# Shaping a nanobody against the AbiEii toxin

The target is the bacterial nucleotidyl transferase AbiEii, the toxin of a type IV toxin-antitoxin system. Every structure and binding verdict here comes from computation, not measurement.

Target sequence: MRRFLPGYRKKNTTMNALYEAAREVCDFMAKRQWKFCIIGGLAVMRWGEARVTQDVDFTLITGFGNEEDFIEPLLDHFSGRIADAASFALANRVLLLQTSSEIPFDISLGALPYEEKIIENATLFSFDDNTVVPTCSADDLFIMKLFAAREKDWRDAEGIVLRQGKKLNLSYISSYLGQLCSATDRPEILDVARRILEGKP

Starting nanobody: QVQLVESGGGMVQPGGSLRLSCAASGFTISSAYMSWVRRAPGKGPEWVSYIYGPGGNTLYADSVKGRFTISRDNAKNTLYLQMNSLKPEDTALYYCARFFPFQPGLNYWGQGTQVTVSS

Modelled complex:
């Protein structure tokens, strides 16, 4: 095969499509001066150990009672992935969308004070030359992964600790993860977090 | 199994009050973010109030601030919504809901209780 790099270029093209989708959605929201950032698997590529991800996840601050002011423009421009995505989003506080190139993306409709803090801590990251977008911080990504408490989320959290090490703000993590765990009576998550943060290994 | 059963709805004149109750079973309400969500005729769901954490932190939609009070009795595993100064635009089917942040699609809803505010 003369193009020894077709698989390499295919891999870059697949990631390019994901990054282009992220930029497209970020541009849409930034143009409206909305408060948002990238979370989930794409943020793991920034802060942790890269793994295959096929969608983009966002947190968008809507507050309570004003969700339709955000949902309506998003559905006017992007396609829903399910029938009646608007009603689903109002009921579950997540809007399930896709770009015109059919890249799926999820928008969590945020209203809690901690969600405001996630946006405050977000910073720009360059995934490639054309894609400079806001992602959540490593600290907040770790908190969200620990609190989600699925097996893959805790593996992502371990990768974040491995890659970030002493850059993680342990007092911040302890405080906000503690608030979430206390609010939901899930203190066992704090023990898991401690073990992961200690690098136990 | 999770169950949420709302009660306390009814007809009331503008300016009146109602107290809604939601009996929860299958989980402990202090271990979840609990909310009241309403659906007015011809409209989609509107999240009106929220309570979470051992200290009972609360949030309200602007449309109900100062008029509605969410509370719970953890010993009875029951959520409440005290609705004062009711207006015709508060007419809706009111649902008790369980919600987890960052875990979309996991909400549980009751069947709702009707509140009608009219002269």
């Amino acid at each position: 095969m003369r193009r020894f790099l077709p698989g390499y270029r295919k891999k870059n093209t697949t990631m390019n499509a994901l990054y282009e989708a992220a930029r497209e959605v970020c541009d849409f929201m930034a143009k409206r001066q909305w408060k948002f950032c990238i979370i989930g698997g794409l943020a793991v590529m920034r802060w942790g150990e890269a793994r295959v991800t096929q969608d983009v996840d966002f947190t968008l601050i809507t507050g309570f009672g004003n969700e339709e002011d955000f949902i309506e423009p998003l559905l006017d421009h992007f396609s829903g992935r399910i029938a009646d995505a608007a009603s689903f989003a109002l009921a579950n506080r997540v809007l399930l969308l896709q770009t015109s190139s059919e890249i799926p993306f999820d928008i969590s409709l945020g209203a809690l004070p901690y969600e405001e803090k996630i946006i405050e801590n977000a910073t720009l990251f360059s995934f490639d030359d054309n894609t400079v977008v806001p992602t959540c911080s490593a600290d907040d990504l770790f908190i969200m992964k620990l609190f989600a408490a699925r097996e893959k989320d805790w593996r992502d959290a371990e990768g974040i600790v491995l890659r970030q090490g002493k850059k993680l703000n342990l007092s911040y993590i302890s405080s906000y993860l503690g608030q979430l765990c206390s609010a939901t009576d899930r203190p066992e998550i704090l023990d898991v977090a401690r073990r992961i943060l200690e690098g136990k290994p | 199994q999770v169950q949420l059963v709302e009660s306390g709805g009814g007809m009331v004149q503008p300016g009146g009050s109602l107290r809604l109750s939601c009996a929860a079973s299958g989980f402990t309400i202090s271990s979840a973010y609990m909310s009241w969500v309403r659906r007015a005729p011809g409209k989609g769901p509107e999240w009106v109030s929220y309570i979470y954490g051992p200290g009972g932190n609360t949030l309200y939609a602007d449309s109900v601030k100062g008029r509605f009070t969410i509370s719970r009795d953890n010993a009875k595993n029951t959520l409440y919504l005290q609705m004062n100064s009711l207006k015709p635009e508060d007419t809706a089917l009111y649902y008790c809901a369980r919600f987890f942040p960052f875990q979309p699609g996991l909400n549980y809803w009751g069947q709702g209780t009707q509140v009608t505010v009219s002269s």

Numbering runs sequentially along each chain rather than following an antibody scheme. The nanobody's CDR3 loop sets Phe102 among target Tyr114, Glu115, Ile118, Met144, Phe147 and Leu180, a largely hydrophobic pocket. All three CDR loops meet target Leu112, while framework Trp47 lies against target Phe64, Leu90, Ala91 and Arg93.

Each candidate is built from and compared with the reference, the best design so far, initially the starting nanobody.

## CDR3 and the interface rim

Q: Is F99D, in CDR3, expected to keep, gain or lose binding?

A: It is likely to lose binding. Binder Phe99 rests against target Arg93, and with aspartate the model finds no convincing placement for the nanobody. A broad ring apparently serves better here than a negative charge, even beside arginine.

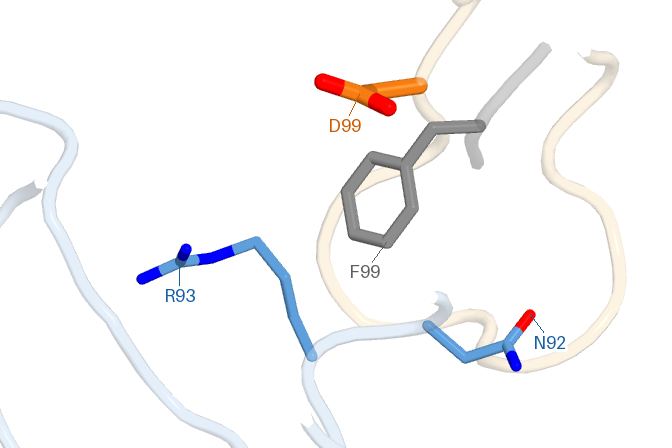
F99D beside target Asn92 and Arg93, with the old side chain gray, the new one orange and target residues blue. Here and below, any dashes link polar atoms that lie close in one sampled model; a bond that most other predictions lack is treated as absent in the text.

Q: What happens to affinity when L106I enters CDR3?

A: Predicted affinity holds steady. Neither leucine nor its isomer makes lasting contact with the target, which probably explains the indifference.

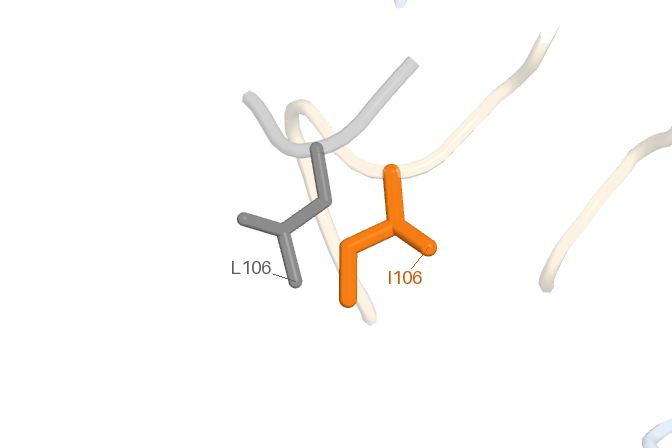
L106I, with no target residue near enough to draw.

Q: How does S30G, in CDR1, stack up against the reference?

A: Roughly level in predicted binding. Binder Ser30 only grazes target Ala183 and Thr184, so glycine gives up little. Neighbouring Ser31 gains a hydrogen bond to the backbone of target Ser182.

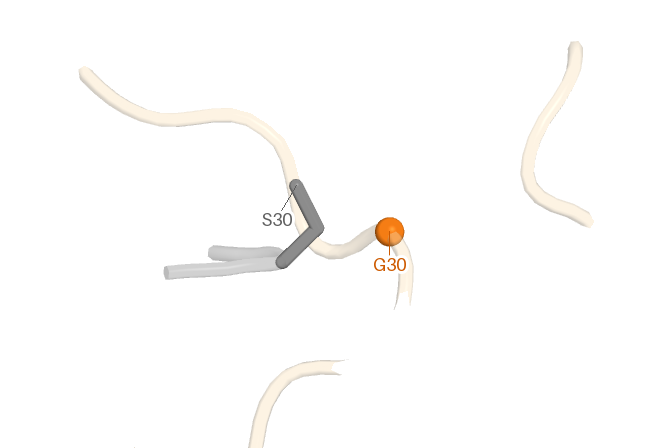
S30G, with no target residue in drawing range.

Q: Should P54T, in CDR2, keep, gain or lose binding?

A: It is likely to keep it. Threonine drops proline's contacts with target Ser182 and Ala183. Binder Tyr33 and Pro104 now reach target Leu180 and Asn92 respectively, perhaps compensating.

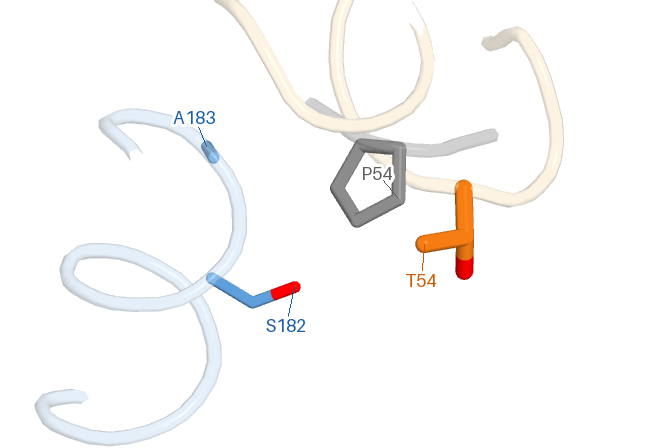
P54T beside target Ser182 and Ala183.

Q: What happens to affinity with L59F in CDR2 and P104K in CDR3?

A: Computed affinity stays about the same. Binder position 59 trades target Phe64 and Leu112 for Pro113. Where proline brushes target Val94, binder Lys104 lies against it and forms salt bridges with target Asp57 and Asp106. These bring no net advance, possibly because pulling charges out of water is costly or because L59F offsets them.

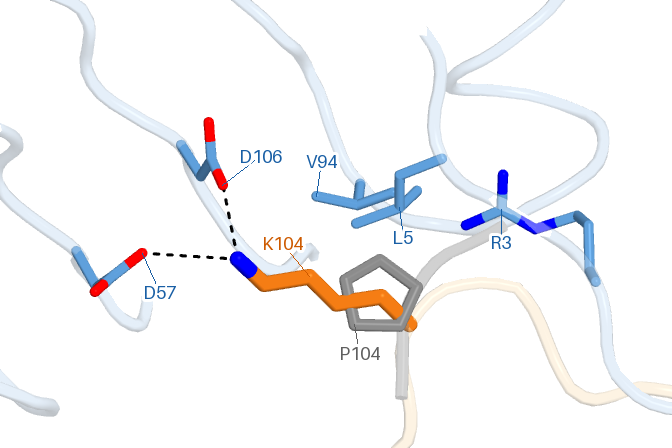
P104K near target Asp57, Val94 and Asp106.

Q: How do S30I and A32G, together in CDR1, compare with the reference?

A: About even in modelled binding. Binder Ile30 loses serine's faint contact, while Gly32 forms a backbone hydrogen bond with target Ala183, which alanine only skims. Binder Ser31 and Gln103 also gain hydrogen bonds, without evident benefit.

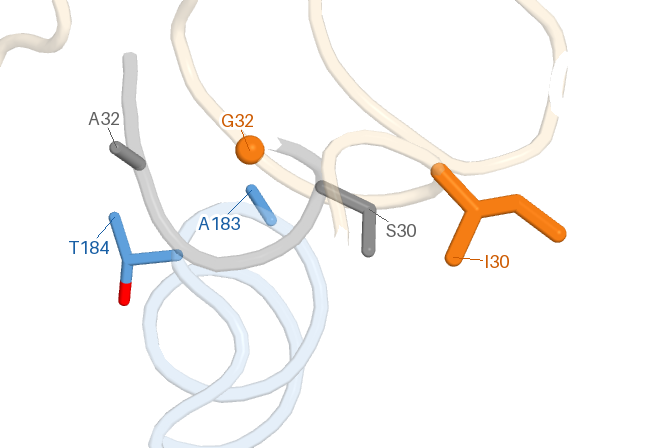
A32G and S30I near target Ala183 and Thr184.

## The hydrophobic pocket and target Leu112

Q: Is Y50Q in CDR2 with F102M in CDR3 expected to keep, gain or lose binding?

A: A large loss is predicted. Binder Tyr50 covers target Phe64 and Leu112, and binder Phe102 occupies the pocket. With flexible chains replacing both rings, no reliable arrangement emerges. Lost aromatic packing is a plausible cause, though the blame cannot be divided.

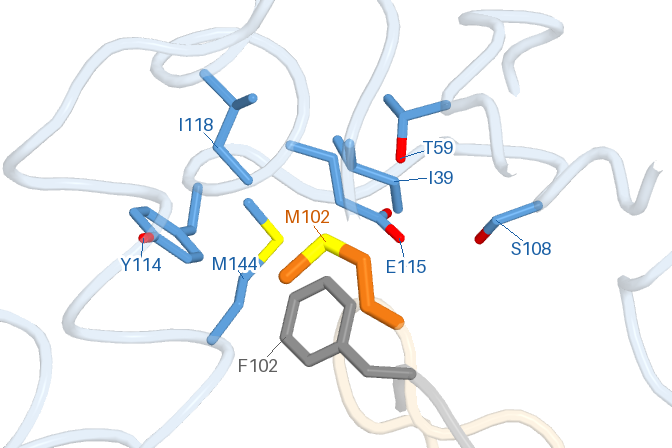
F102M among target residues including Tyr114, Ile118 and Met144.

Q: What happens to affinity with Y33R in CDR1 and Y52N in CDR2?

A: Predicted affinity falls sharply. Both tyrosines touch target Leu112, and binder Tyr33 also meets target Thr184. Their replacements leave the docking uncertain, suggesting that at least one of these more polar side chains suits the leucine's surroundings poorly.

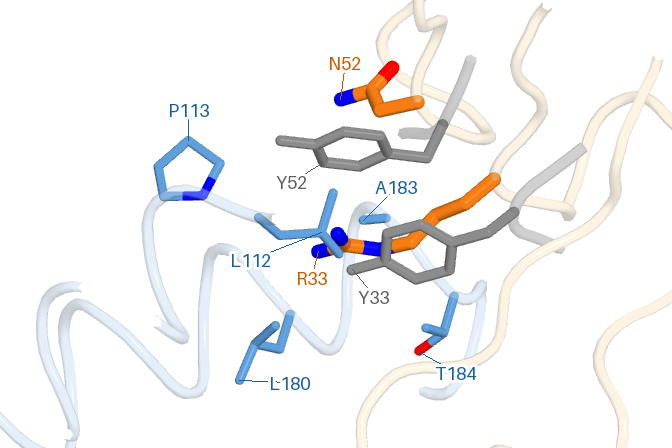
Y33R and Y52N near target Leu112, Pro113, Leu180, Ala183 and Thr184.

Q: How does F102H, in CDR3, stack up against the reference?

A: Behind it in predicted binding. Phenylalanine's many pocket contacts give way to an unresolved complex. Histidine is also aromatic but smaller and more polar, so the pocket seems to need hydrophobicity as well as a ring.

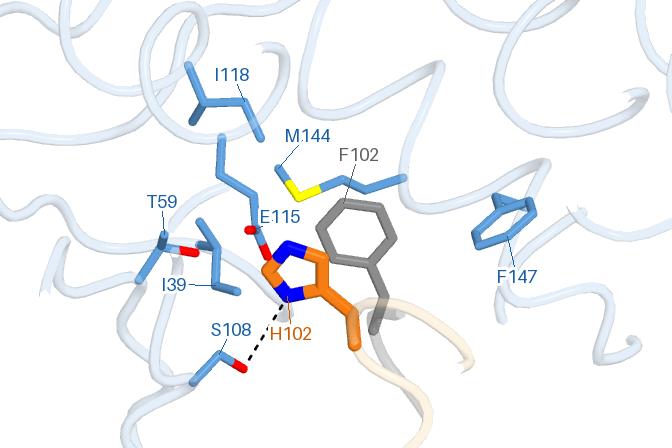
F102H among target residues including Ile118, Met144 and Phe147.

Q: Should P101I, in CDR3, keep, gain or lose binding?

A: It is expected to keep it. Isoleucine preserves proline's contact with target Leu112 and adds target Leu180, while binder Phe102 loses touch with target Glu115. Another nonpolar side chain can apparently stand in here.

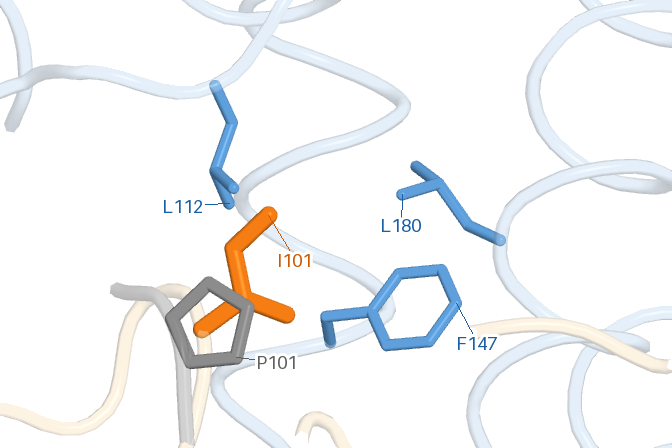
P101I beside target Leu112, Phe147 and Leu180.

Q: What happens to affinity with P101G at the same position?

A: Modelled affinity falls. Glycine has no side chain to lay against target Leu112, and the nanobody's placement becomes doubtful. Since isoleucine is tolerated, lost bulk or excess loop flexibility is a likelier cause than a need for proline itself.

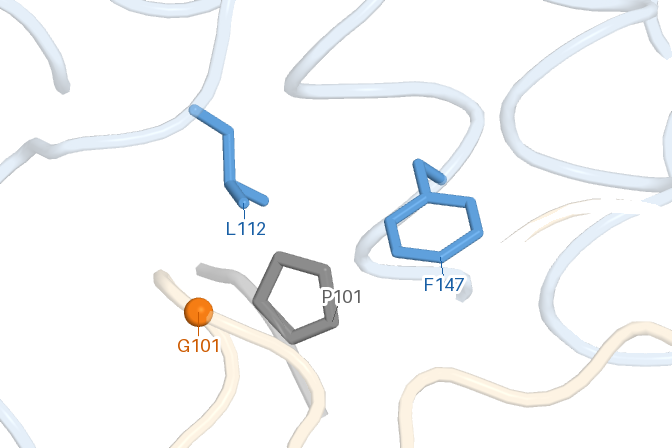
P101G beside target Leu112 and Phe147.

Q: How do F102S and G105R, both in CDR3, compare with the reference?

A: Far behind in computed binding. Small, polar serine replaces the pocket's phenylalanine, arginine replaces a glycine with no stable contact, and no credible complex results. An underfilled pocket would fit the other replacements of binder Phe102, but the arginine may contribute.

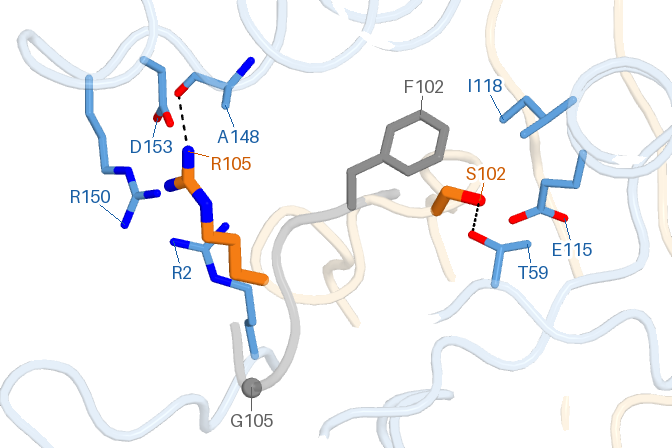
F102S and G105R near target residues including Glu115, Ile118, Arg150 and Asp153.

## Along CDR3 and its neighbouring loops

Q: Is G105L, in CDR3, expected to keep, gain or lose binding?

A: It is likely to gain binding. Unlike glycine, leucine reaches target Phe88. Binder Phe99 and Pro101 add contacts with target Leu112 and Leu180 respectively, and binder Arg98 hydrogen-bonds to the backbone of target Ala183. The benefit may come from added hydrophobic contact or a better-seated loop. This candidate replaces the starting design as the reference.

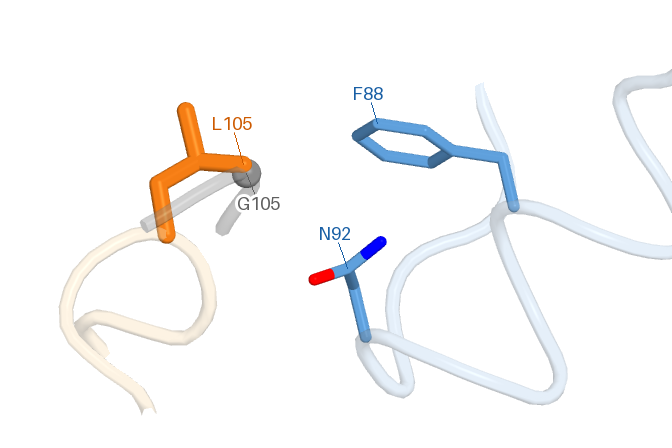
G105L beside target Phe88 and Asn92.

Q: What happens to affinity with Y52V in CDR2 and L106R in CDR3?

A: Predicted affinity rises, and both replacements carry forward. Binder Tyr52 only brushes target Pro113 in the reference, and valine makes no lasting contact. Binder Arg106, replacing an unengaged leucine, sits near the like charge of target Arg186. Binder Asp62 gains a hydrogen bond to target Asn66, but binder Gln103 loses one to target Arg186, and binder Leu105 leaves target Phe88. These contacts do not explain the gain.

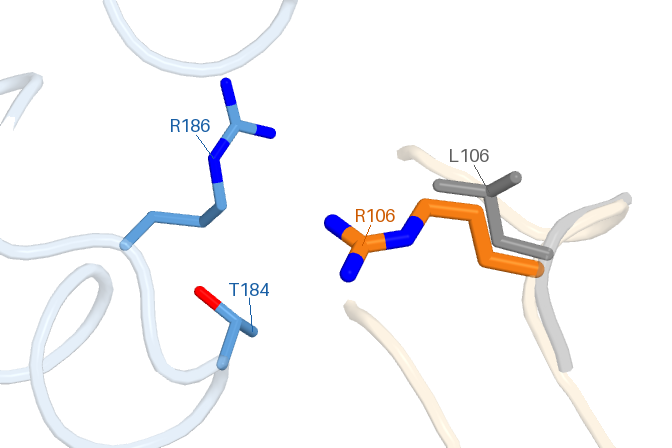
L106R near target Thr184 and Arg186.

Q: How do R98K and Q103V, both in CDR3, stack up against the reference?

A: Behind it in expected binding. Lysine keeps the charge but loses arginine's salt bridge to target Asp185 and hydrogen bond to the backbone of target Ala183. Valine still touches target Phe147 but lacks glutamine's hydrogen bond to its backbone. Binder Tyr50, Ala61 and Asp62 also shed contacts. Either replacement could be responsible, and neither is kept.

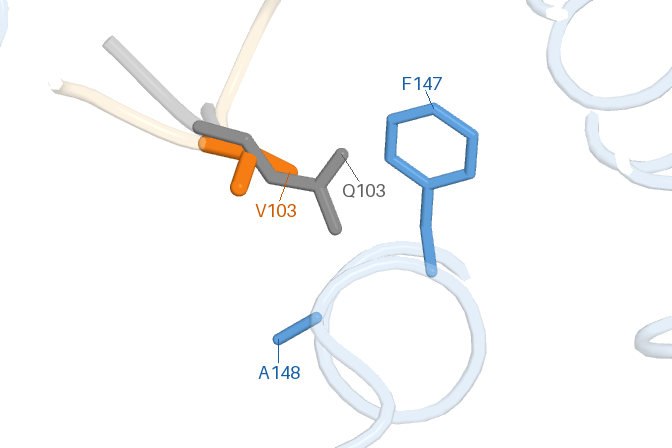
Q103V beside target Phe147 and Ala148.

Q: Should P104I, in CDR3, keep, gain or lose binding?

A: A gain is predicted, making this the reference. Proline lies against target Asn92 and Val94, whereas isoleucine meets target Phe147, which binder Gln103 relinquishes. Binder Tyr50, Val52 and Pro101 gain packing, and binder Arg106 no longer crowds target Arg186. The loop seems to rearrange, covering an aromatic ring with a nonpolar side chain and easing charge repulsion.

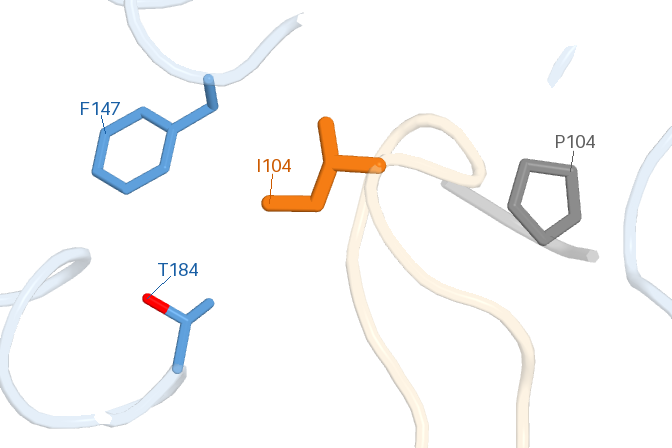
P104I near target Phe147 and Thr184, with the old binder laid onto the new pose.

Q: What happens to affinity with Y33D in CDR1 and R98Q in CDR3?

A: Predicted affinity drops steeply, so the reference stands. Aspartate retains tyrosine's contact with target Leu112 but not target Leu180 or Ala183. Glutamine keeps arginine's hydrogen bond to target Ala183 but loses the salt bridge to target Asp185. The nanobody shifts, and its Trp47 loses a hydrogen bond to target Leu90 and contact with target Arg93. Lost packing and lost charge pairing may both matter.

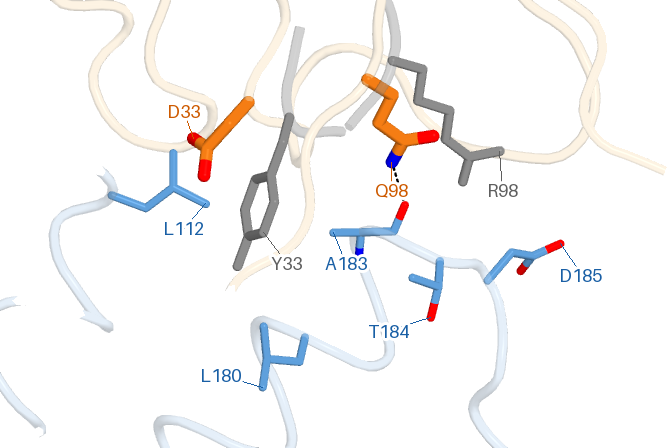
Y33D and R98Q near target Leu112, Leu180, Ala183, Thr184 and Asp185.

## The whole interface

The best design carries Y52V, P104I, G105L and L106R. Its predicted binding is far better than the starting nanobody's, and its interface is modelled with confidence.

Final sequence: QVQLVESGGGMVQPGGSLRLSCAASGFTISSAYMSWVRRAPGKGPEWVSYIVGPGGNTLYADSVKGRFTISRDNAKNTLYLQMNSLKPEDTALYYCARFFPFQILRNYWGQGTQVTVSS

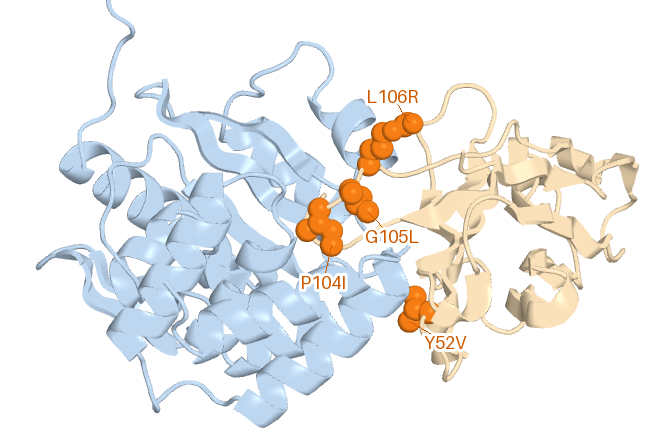
The final complex, with the target pale blue, the binder pale orange and side chains that differ from the start as orange spheres.

The predictions favor a hydrophobic CDR3: phenylalanine at binder position 102 for the pocket, phenylalanine at 99 against target Phe64 and Leu112, and proline or isoleucine at 101. Binder Ile104, against target Phe147, and Leu105 each help as single replacements, although the leucine ends up on target Thr184 rather than Phe88.

Around this core, they favor keeping binder Tyr33 and Tyr50 over target Leu112, and binder Arg98 paired with target Asp185, though these are tested only in double replacements. Binder Val52 and Arg106 likewise earn credit only as a pair. Framework Trp47 makes broad contact but is never varied.

The predictions argue against aspartate at binder position 99, glycine at 101 and smaller or more polar side chains at 102. Extra hydrogen bonds or salt bridges at the rim are no guarantee of improvement.